# Changing a nanobody against DnaK, step by step

The target was a Pseudomonadota protein annotated as the molecular chaperone DnaK, possibly only one domain of it. Its site combined a helical face with neighbouring loops, and the binder was a 115-residue nanobody.

Target sequence: MTVDLKPFRDRIEADLTRLEAAIEEIQRSAAPVTLDQSSVGRLSRMDALQQQAMAQGTLGRLRVSRRRLLAAIERIETGVFGRCCQCDDAIESDRLEADPGTVFCLECAAERGAGDGR

Starting nanobody: EVQLVESGGGLVQTGDSLRLSCAASGSIFSDDLTAWFRQAPGKQRELVARVAVKGTTYYADFAKVRFTISRDTAKQTVYLQMSSLRPEDTAVYYCAVVSDDLLYWGQGTQVTVSS

Computed backbone of the complex, before any changes:
């Protein structure tokens, strides 16, 4: 049974384009903080530093997502996309549509999450 | 970081057997899907066989009868036993692993089957 992979590849490429744009925008908003050192400026500086820290956290998550999607394309090109790494059953299409980077079927993901406490 | 090293390739004659090995750094094969691929000159890389974490195996049609994938988790090694080799099996054979949702490759080992 052959699964048509073109929709997944097209979706992943579109998601990568959006991720690249989001990463670039967040990099701009995470620019170094340059604020007045007065007491009022110090309070504004603390808010800006907190916002920069949150942006760096978001950037990290987006970069991990990009790496996962690039690996998913490579799995498509090599013919292993959509097979559960633990049991080798087909991964549910709803799971792949929600996250093309996923490598475990629902049952195996739950089993691994219970073991990890996640 | 995953590092994979294939070995066991070489020049053999039609009908011979050959065993390829793939050694991995760390504890990869107990928690990761492993596979063998091959790429003949001018062709796309194609799956030969894979083994899932729980031990379920899959073989491409050309490999089902003549090839066997196995692993030894104690040695961190996966094997491809090839028998009844044919000239069309000539290719670079690559070990691959899916670990942490990423795909890793070895550098490949050449298998050449003369008529």

On the target, the helix presented R67, R68, A71, E74, R75 and T78, followed by a loop containing V80, R83, C85, Q86, C87 and D88. Residues are numbered sequentially along each chain, not by an antibody scheme. All structures and outcomes here came from computation, and no affinity was measured. Each step changed the best design so far and was compared with it.

## Step 1: L33M

L33M, in the nanobody's CDR1, was predicted to improve binding greatly and was carried forward. Both leucine and methionine rested against target C85, while framework L47 gained a contact with target V80. The flexible, unbranched methionine may have fitted this nonpolar patch better, although the contacts alone did not explain so large a gain.

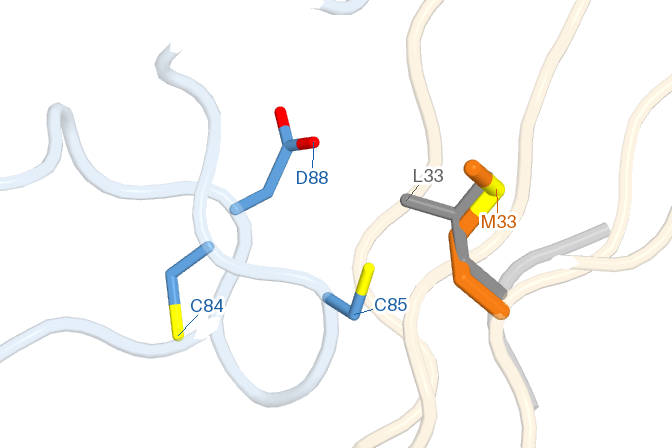
L33M near target C84, C85 and D88, with the old side chain gray, the new one orange and target residues blue. Dashes in these pictures mark polar contacts in a single prediction; a bond that most other predictions lack is treated as absent in the text.

## Step 2: T56I and L102I

Together, T56I in CDR2 and L102I in CDR3 underperformed in silico and were dropped. Threonine had lain against target D88, whereas isoleucine found no stable partner. At position 102, isoleucine touched target R67 and R68, and the nanobody's pose shifted. Either new side chain could have been responsible.

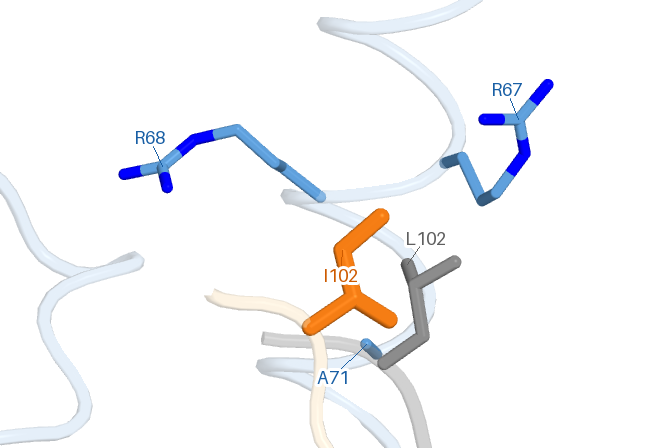
L102I beside target R67, R68 and A71.

## Step 3: D101Q

The CDR3 change D101Q was predicted to be beneficial and was kept. Aspartate had formed a salt bridge with target R68. Glutamine gave that up but lay against target R68, G101 and V103, preserving the backbone hydrogen bond to R75. Nanobody E1 also gained a salt bridge with target R67. An uncharged side chain may have suited this partly nonpolar surface better than a carboxylate, which is costly to strip of water.

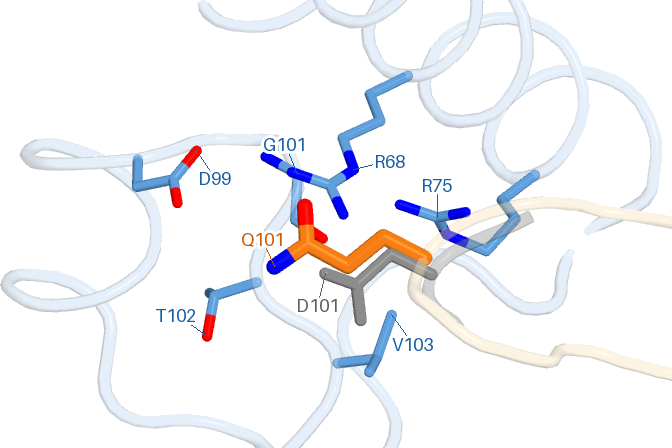
D101Q among target R68, R75, G101 and V103.

## Step 4: Q101I

Q101I was predicted to be neutral, so glutamine stayed. Isoleucine touched target R67 in place of glutamine's partners. The backbone hydrogen bond to target R75 now came from nanobody S99, and V98 reached target R75 and V80, while the E1 salt bridge and L102's contact with target R68 disappeared. These gains and losses may have cancelled, suggesting that glutamine's particular contacts were replaceable.

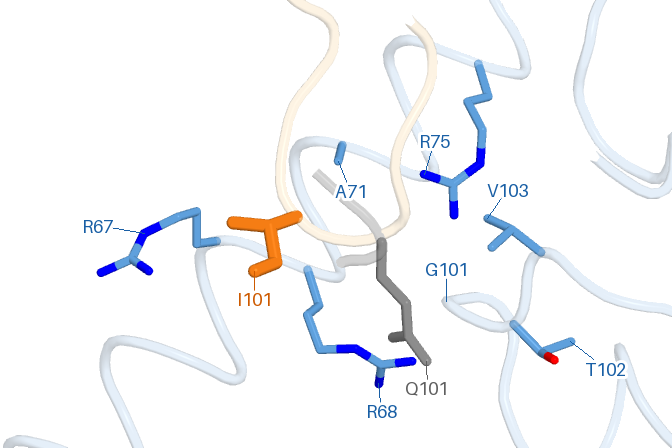
Q101I with target R67, R68, R75 and V103.

## Step 5: D100A

D100A, also in CDR3, made no appreciable difference in silico and was not kept. Aspartate and alanine each only grazed target R68. Even near this arginine-rich helix, the negative charge apparently contributed little.

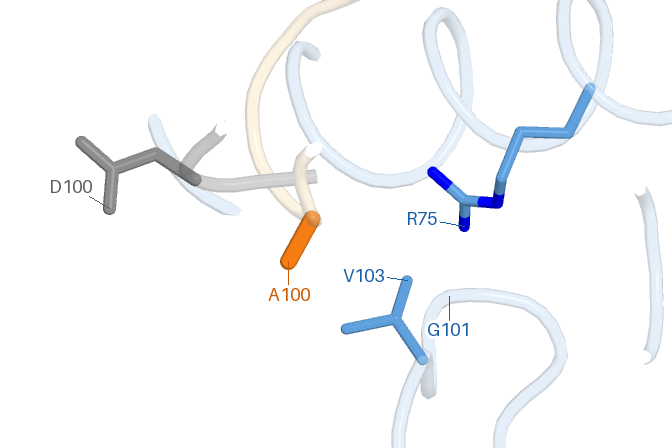
D100A near target R75, G101 and V103, with the old binder laid onto the new pose.

## Step 6: A52S

Predicted binding was essentially unchanged by A52S in CDR2, and alanine remained. It had sat against target Q86, C87 and D88. Serine lost D88 but hydrogen-bonded to the Q86 backbone. Meanwhile, nanobody V53 lost its own backbone bond to Q86 and gained packing against target C85. The hydroxyl seemed to exchange one hydrogen bond for another.

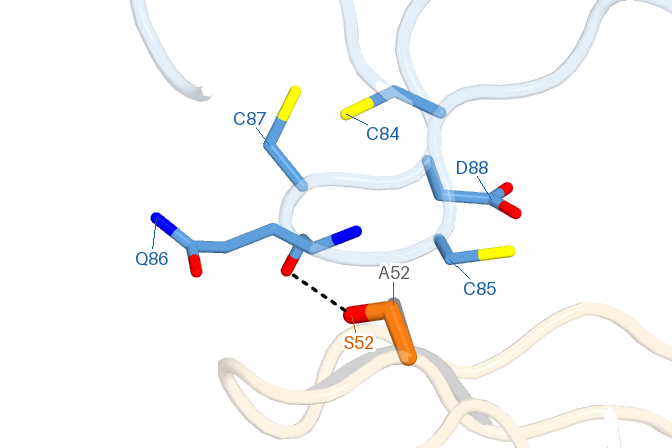
A52S along the target loop from C84 to D88.

## Step 7: Y58F and Q101L

The pairing of Y58F in CDR2 with Q101L was predicted to be neutral and was set aside. Either ring at position 58 merely brushed target D88. Leucine lay against target R67 and R68, and, as with isoleucine, the backbone bond to R75 passed to nanobody S99. Nanobody V98 traded target C85 for R75 and V80. Again, a hydrophobic residue at 101 accompanied rearranged contacts without a net gain.

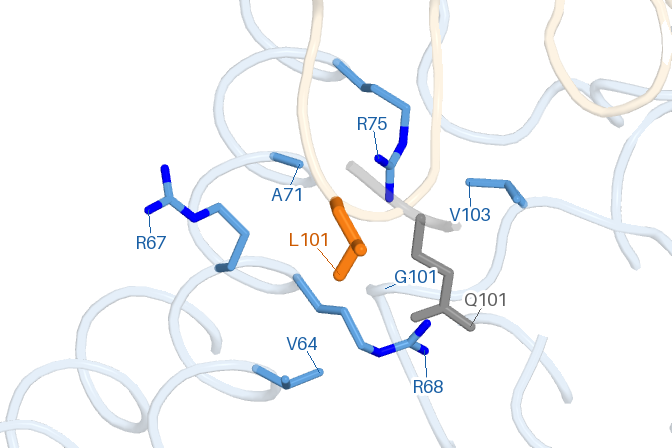
Q101L near target R67, R68, A71 and R75.

## Step 8: R50N

R50N, in CDR2, performed about as well in silico as the best design so far and was not adopted. Arginine had formed a salt bridge with target D88 but sat close to the positive R83. Asparagine hydrogen-bonded to both, while nanobody F37 reached target V80 and Y58 reached R83. Relief from repulsion may have offset the lost salt bridge.

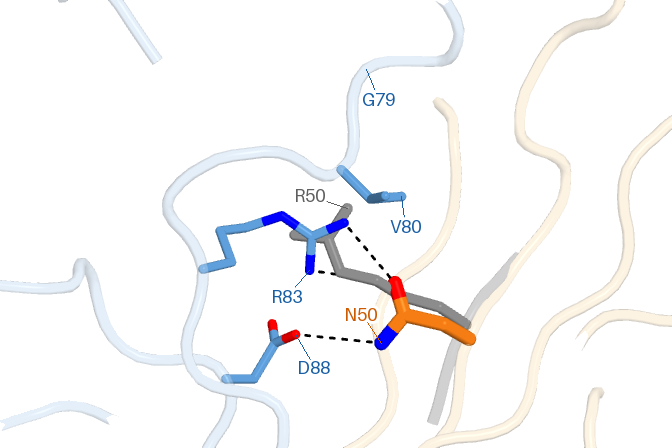
R50N with target V80, R83 and D88.

## Step 9: K54R and V98G

Combining K54R in CDR2 with V98G in CDR3 was predicted to impair binding severely, and both were discarded. Arginine reproduced lysine's contacts with target Q86 and its salt bridge to E111. Glycine lost valine's packing against target C85 and hardly reached R75. Removing that side chain, and perhaps loosening CDR3, seemed the likelier cause, but neither change was tested alone.

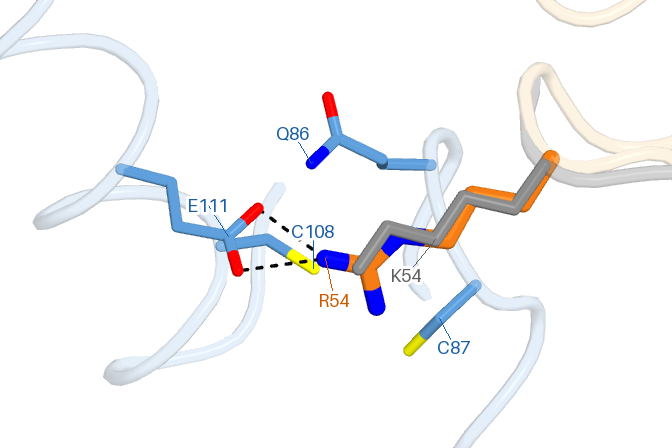
K54R near target Q86, C87 and E111.

## Step 10: T56P

T56P had a neutral predicted effect, leaving threonine in place. Proline rested on target C87 instead of D88. The position evidently tolerated losing its hydroxyl and gaining a rigid ring, perhaps because contact with the loop persisted.

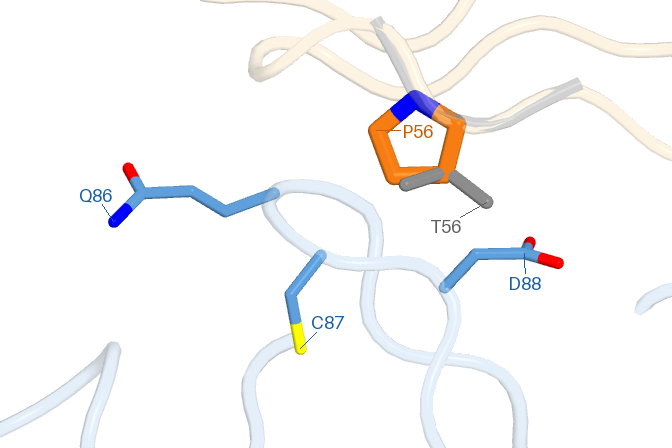
T56P beside target Q86, C87 and D88.

## Step 11: K54N and L102F

With K54N and L102F, the nanobody outperformed the best design so far in silico, and both were carried forward. Asparagine surrendered the salt bridge to target E111, kept the backbone bond to Q86 and added contact with C87. Phenylalanine lay against target R67 and A71, where leucine had met R67 and R68. Nanobody L103 gained target R75 and T78, although some contacts elsewhere lapsed, including the E1 salt bridge. A flat ring can cover an arginine's chain and the space over an alanine, but the credit could not be divided between the changes.

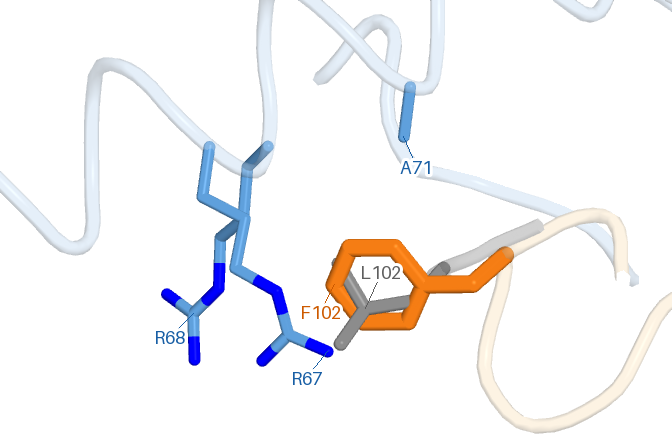
L102F beside target R67, R68 and A71.

## Step 12: V98F and F102L

V98F together with the reversion F102L was predicted to be deleterious, and neither was retained. The ring at 98 met target R75 and V80 instead of C85. Leucine at 102 lost target R67 and scarcely reached A71, and nanobody L103 lost T78. Weaker packing along the helix was a plausible cause, though added bulk at 98 could also have mattered.

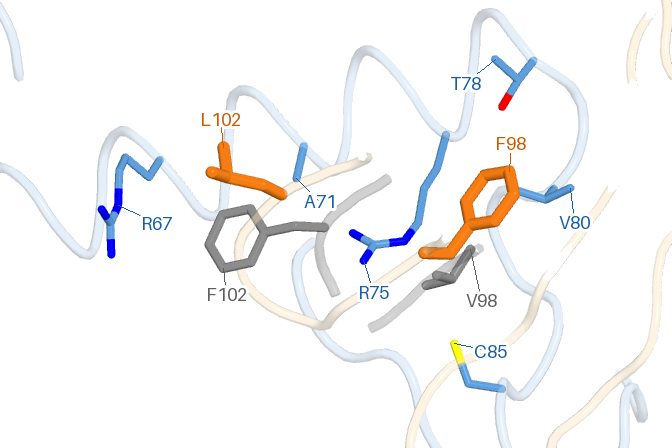
F102L and V98F with target R67, A71, R75, V80 and C85.

## Step 13: F102W

F102W underperformed in silico, so phenylalanine stayed. Tryptophan kept target R67 and A71 and added R68, but neighbouring nanobody L103 lost its contact with R75. The larger ring may have gained surface at the expense of its neighbour's fit.

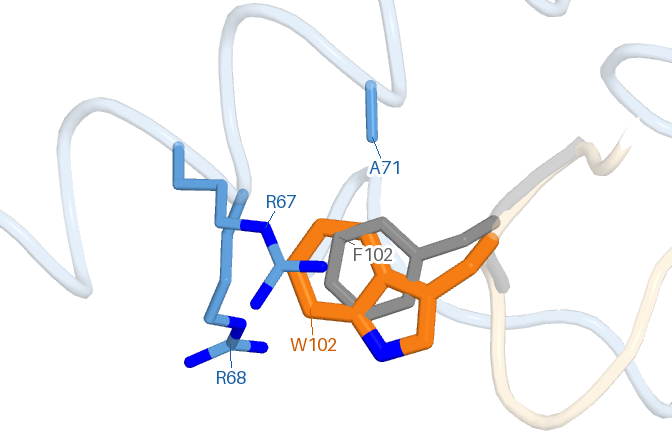
F102W against target R67, R68 and A71.

## Step 14: V53G

The CDR2 change V53G left predicted binding about the same and was not kept. Glycine lost valine's packing against target Q86 but preserved the backbone hydrogen bonds to C85 and Q86. This position appeared to work mainly through its backbone.

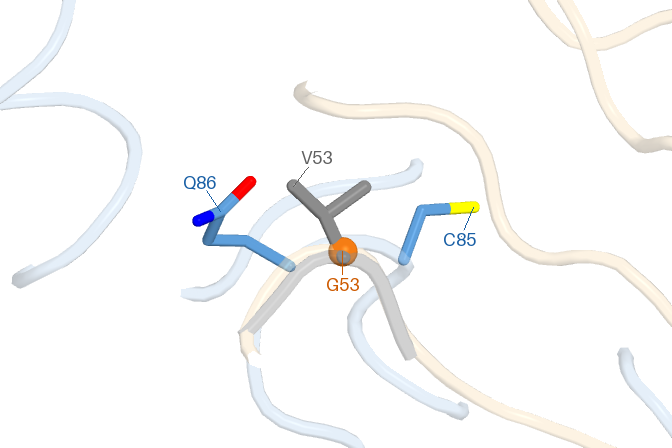
V53G beside target C85 and Q86.

## Step 15: A52M and N54Q

A52M and N54Q were jointly predicted to impair binding and were dropped. Glutamine repeated asparagine's contacts. Methionine met target C85, Q86 and D88, where alanine had met C87 and D88. Nanobody V53 lost its backbone bond to Q86, and T56 lost D88. Methionine's bulk may have disturbed the adjoining loops, though its effect was not isolated, and that same bond had been lost harmlessly with A52S.

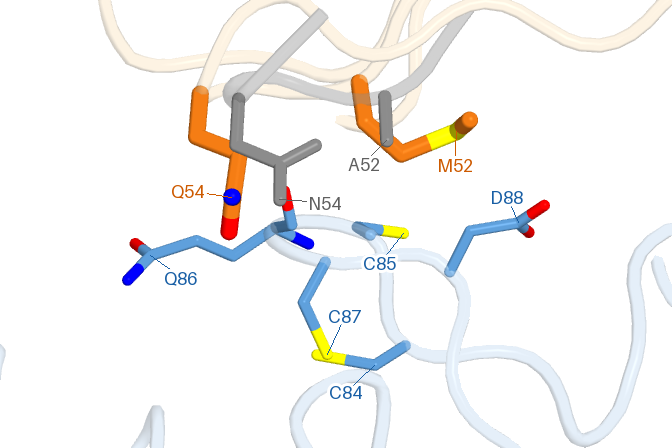
A52M and N54Q along target residues C84 to D88.

## Step 16: L103E

L103E, in CDR3, was predicted to be deleterious, and leucine was retained. Leucine had lain across target E74, R75 and T78. Glutamate hydrogen-bonded to T78 but brought its negative charge close to E74. Nanobody Q101 also lost its backbone bond to target R75, and F102 lost A71. Charge repulsion probably unsettled CDR3 on the helix.

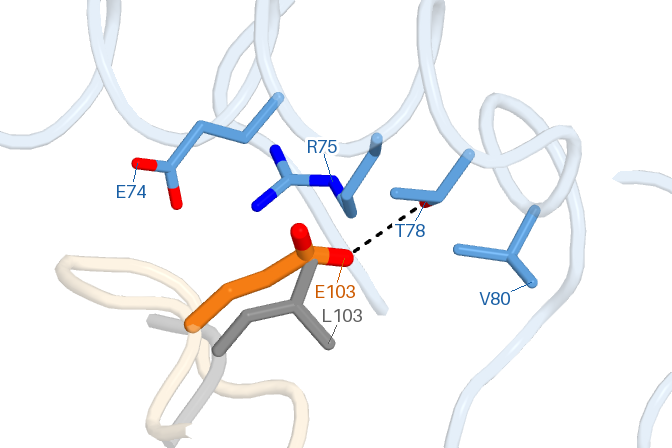
L103E among target E74, R75, T78 and V80.

## The resulting design

The best design overall came from step 11 and carried L33M, K54N, D101Q and L102F. It far outperformed the starting nanobody in silico, and its interface was predicted with confidence.

Final nanobody: EVQLVESGGGLVQTGDSLRLSCAASGSIFSDDMTAWFRQAPGKQRELVARVAVNGTTYYADFAKVRFTISRDTAKQTVYLQMSSLRPEDTAVYYCAVVSDQFLYWGQGTQVTVSS

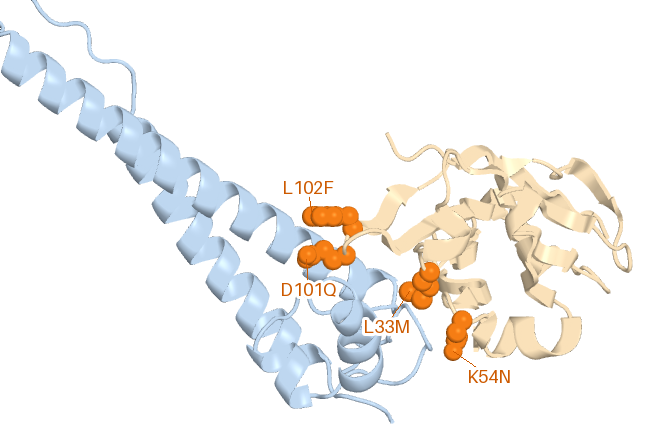
The final complex, with the target pale blue, the nanobody pale orange and side chains differing from the start shown as orange spheres.

## What this target wants from a binder

At the target's loop, the predictions favored methionine at nanobody position 33, which finally lay against target V80 and C85, with nanobody V98 also covering C85. CDR2 held target C85 and Q86 through backbone hydrogen bonds from positions 53 and 54. Small residues suited position 52, and asparagine at 54 belonged to a favored pair despite losing a salt bridge. Nanobody positions 50, 53, 56 and 100 each tolerated a quite different side chain.

Along the target's helix, the predictions favored an uncharged residue at nanobody position 101, phenylalanine at 102 over target R67 and A71, and leucine at 103 across E74, R75 and T78. Framework F37 and W105, never varied, covered target T78, with W105 also hydrogen-bonding to E74.

The predictions disfavored a negative charge at nanobody position 103 and a ring as large as tryptophan at 102. Glycine or phenylalanine at 98, methionine at 52 and isoleucine at 56 or 102 also warranted caution, though each appeared only alongside another change. Overall, the models favored well-fitted, uncharged side chains, even on a site rich in charged residues.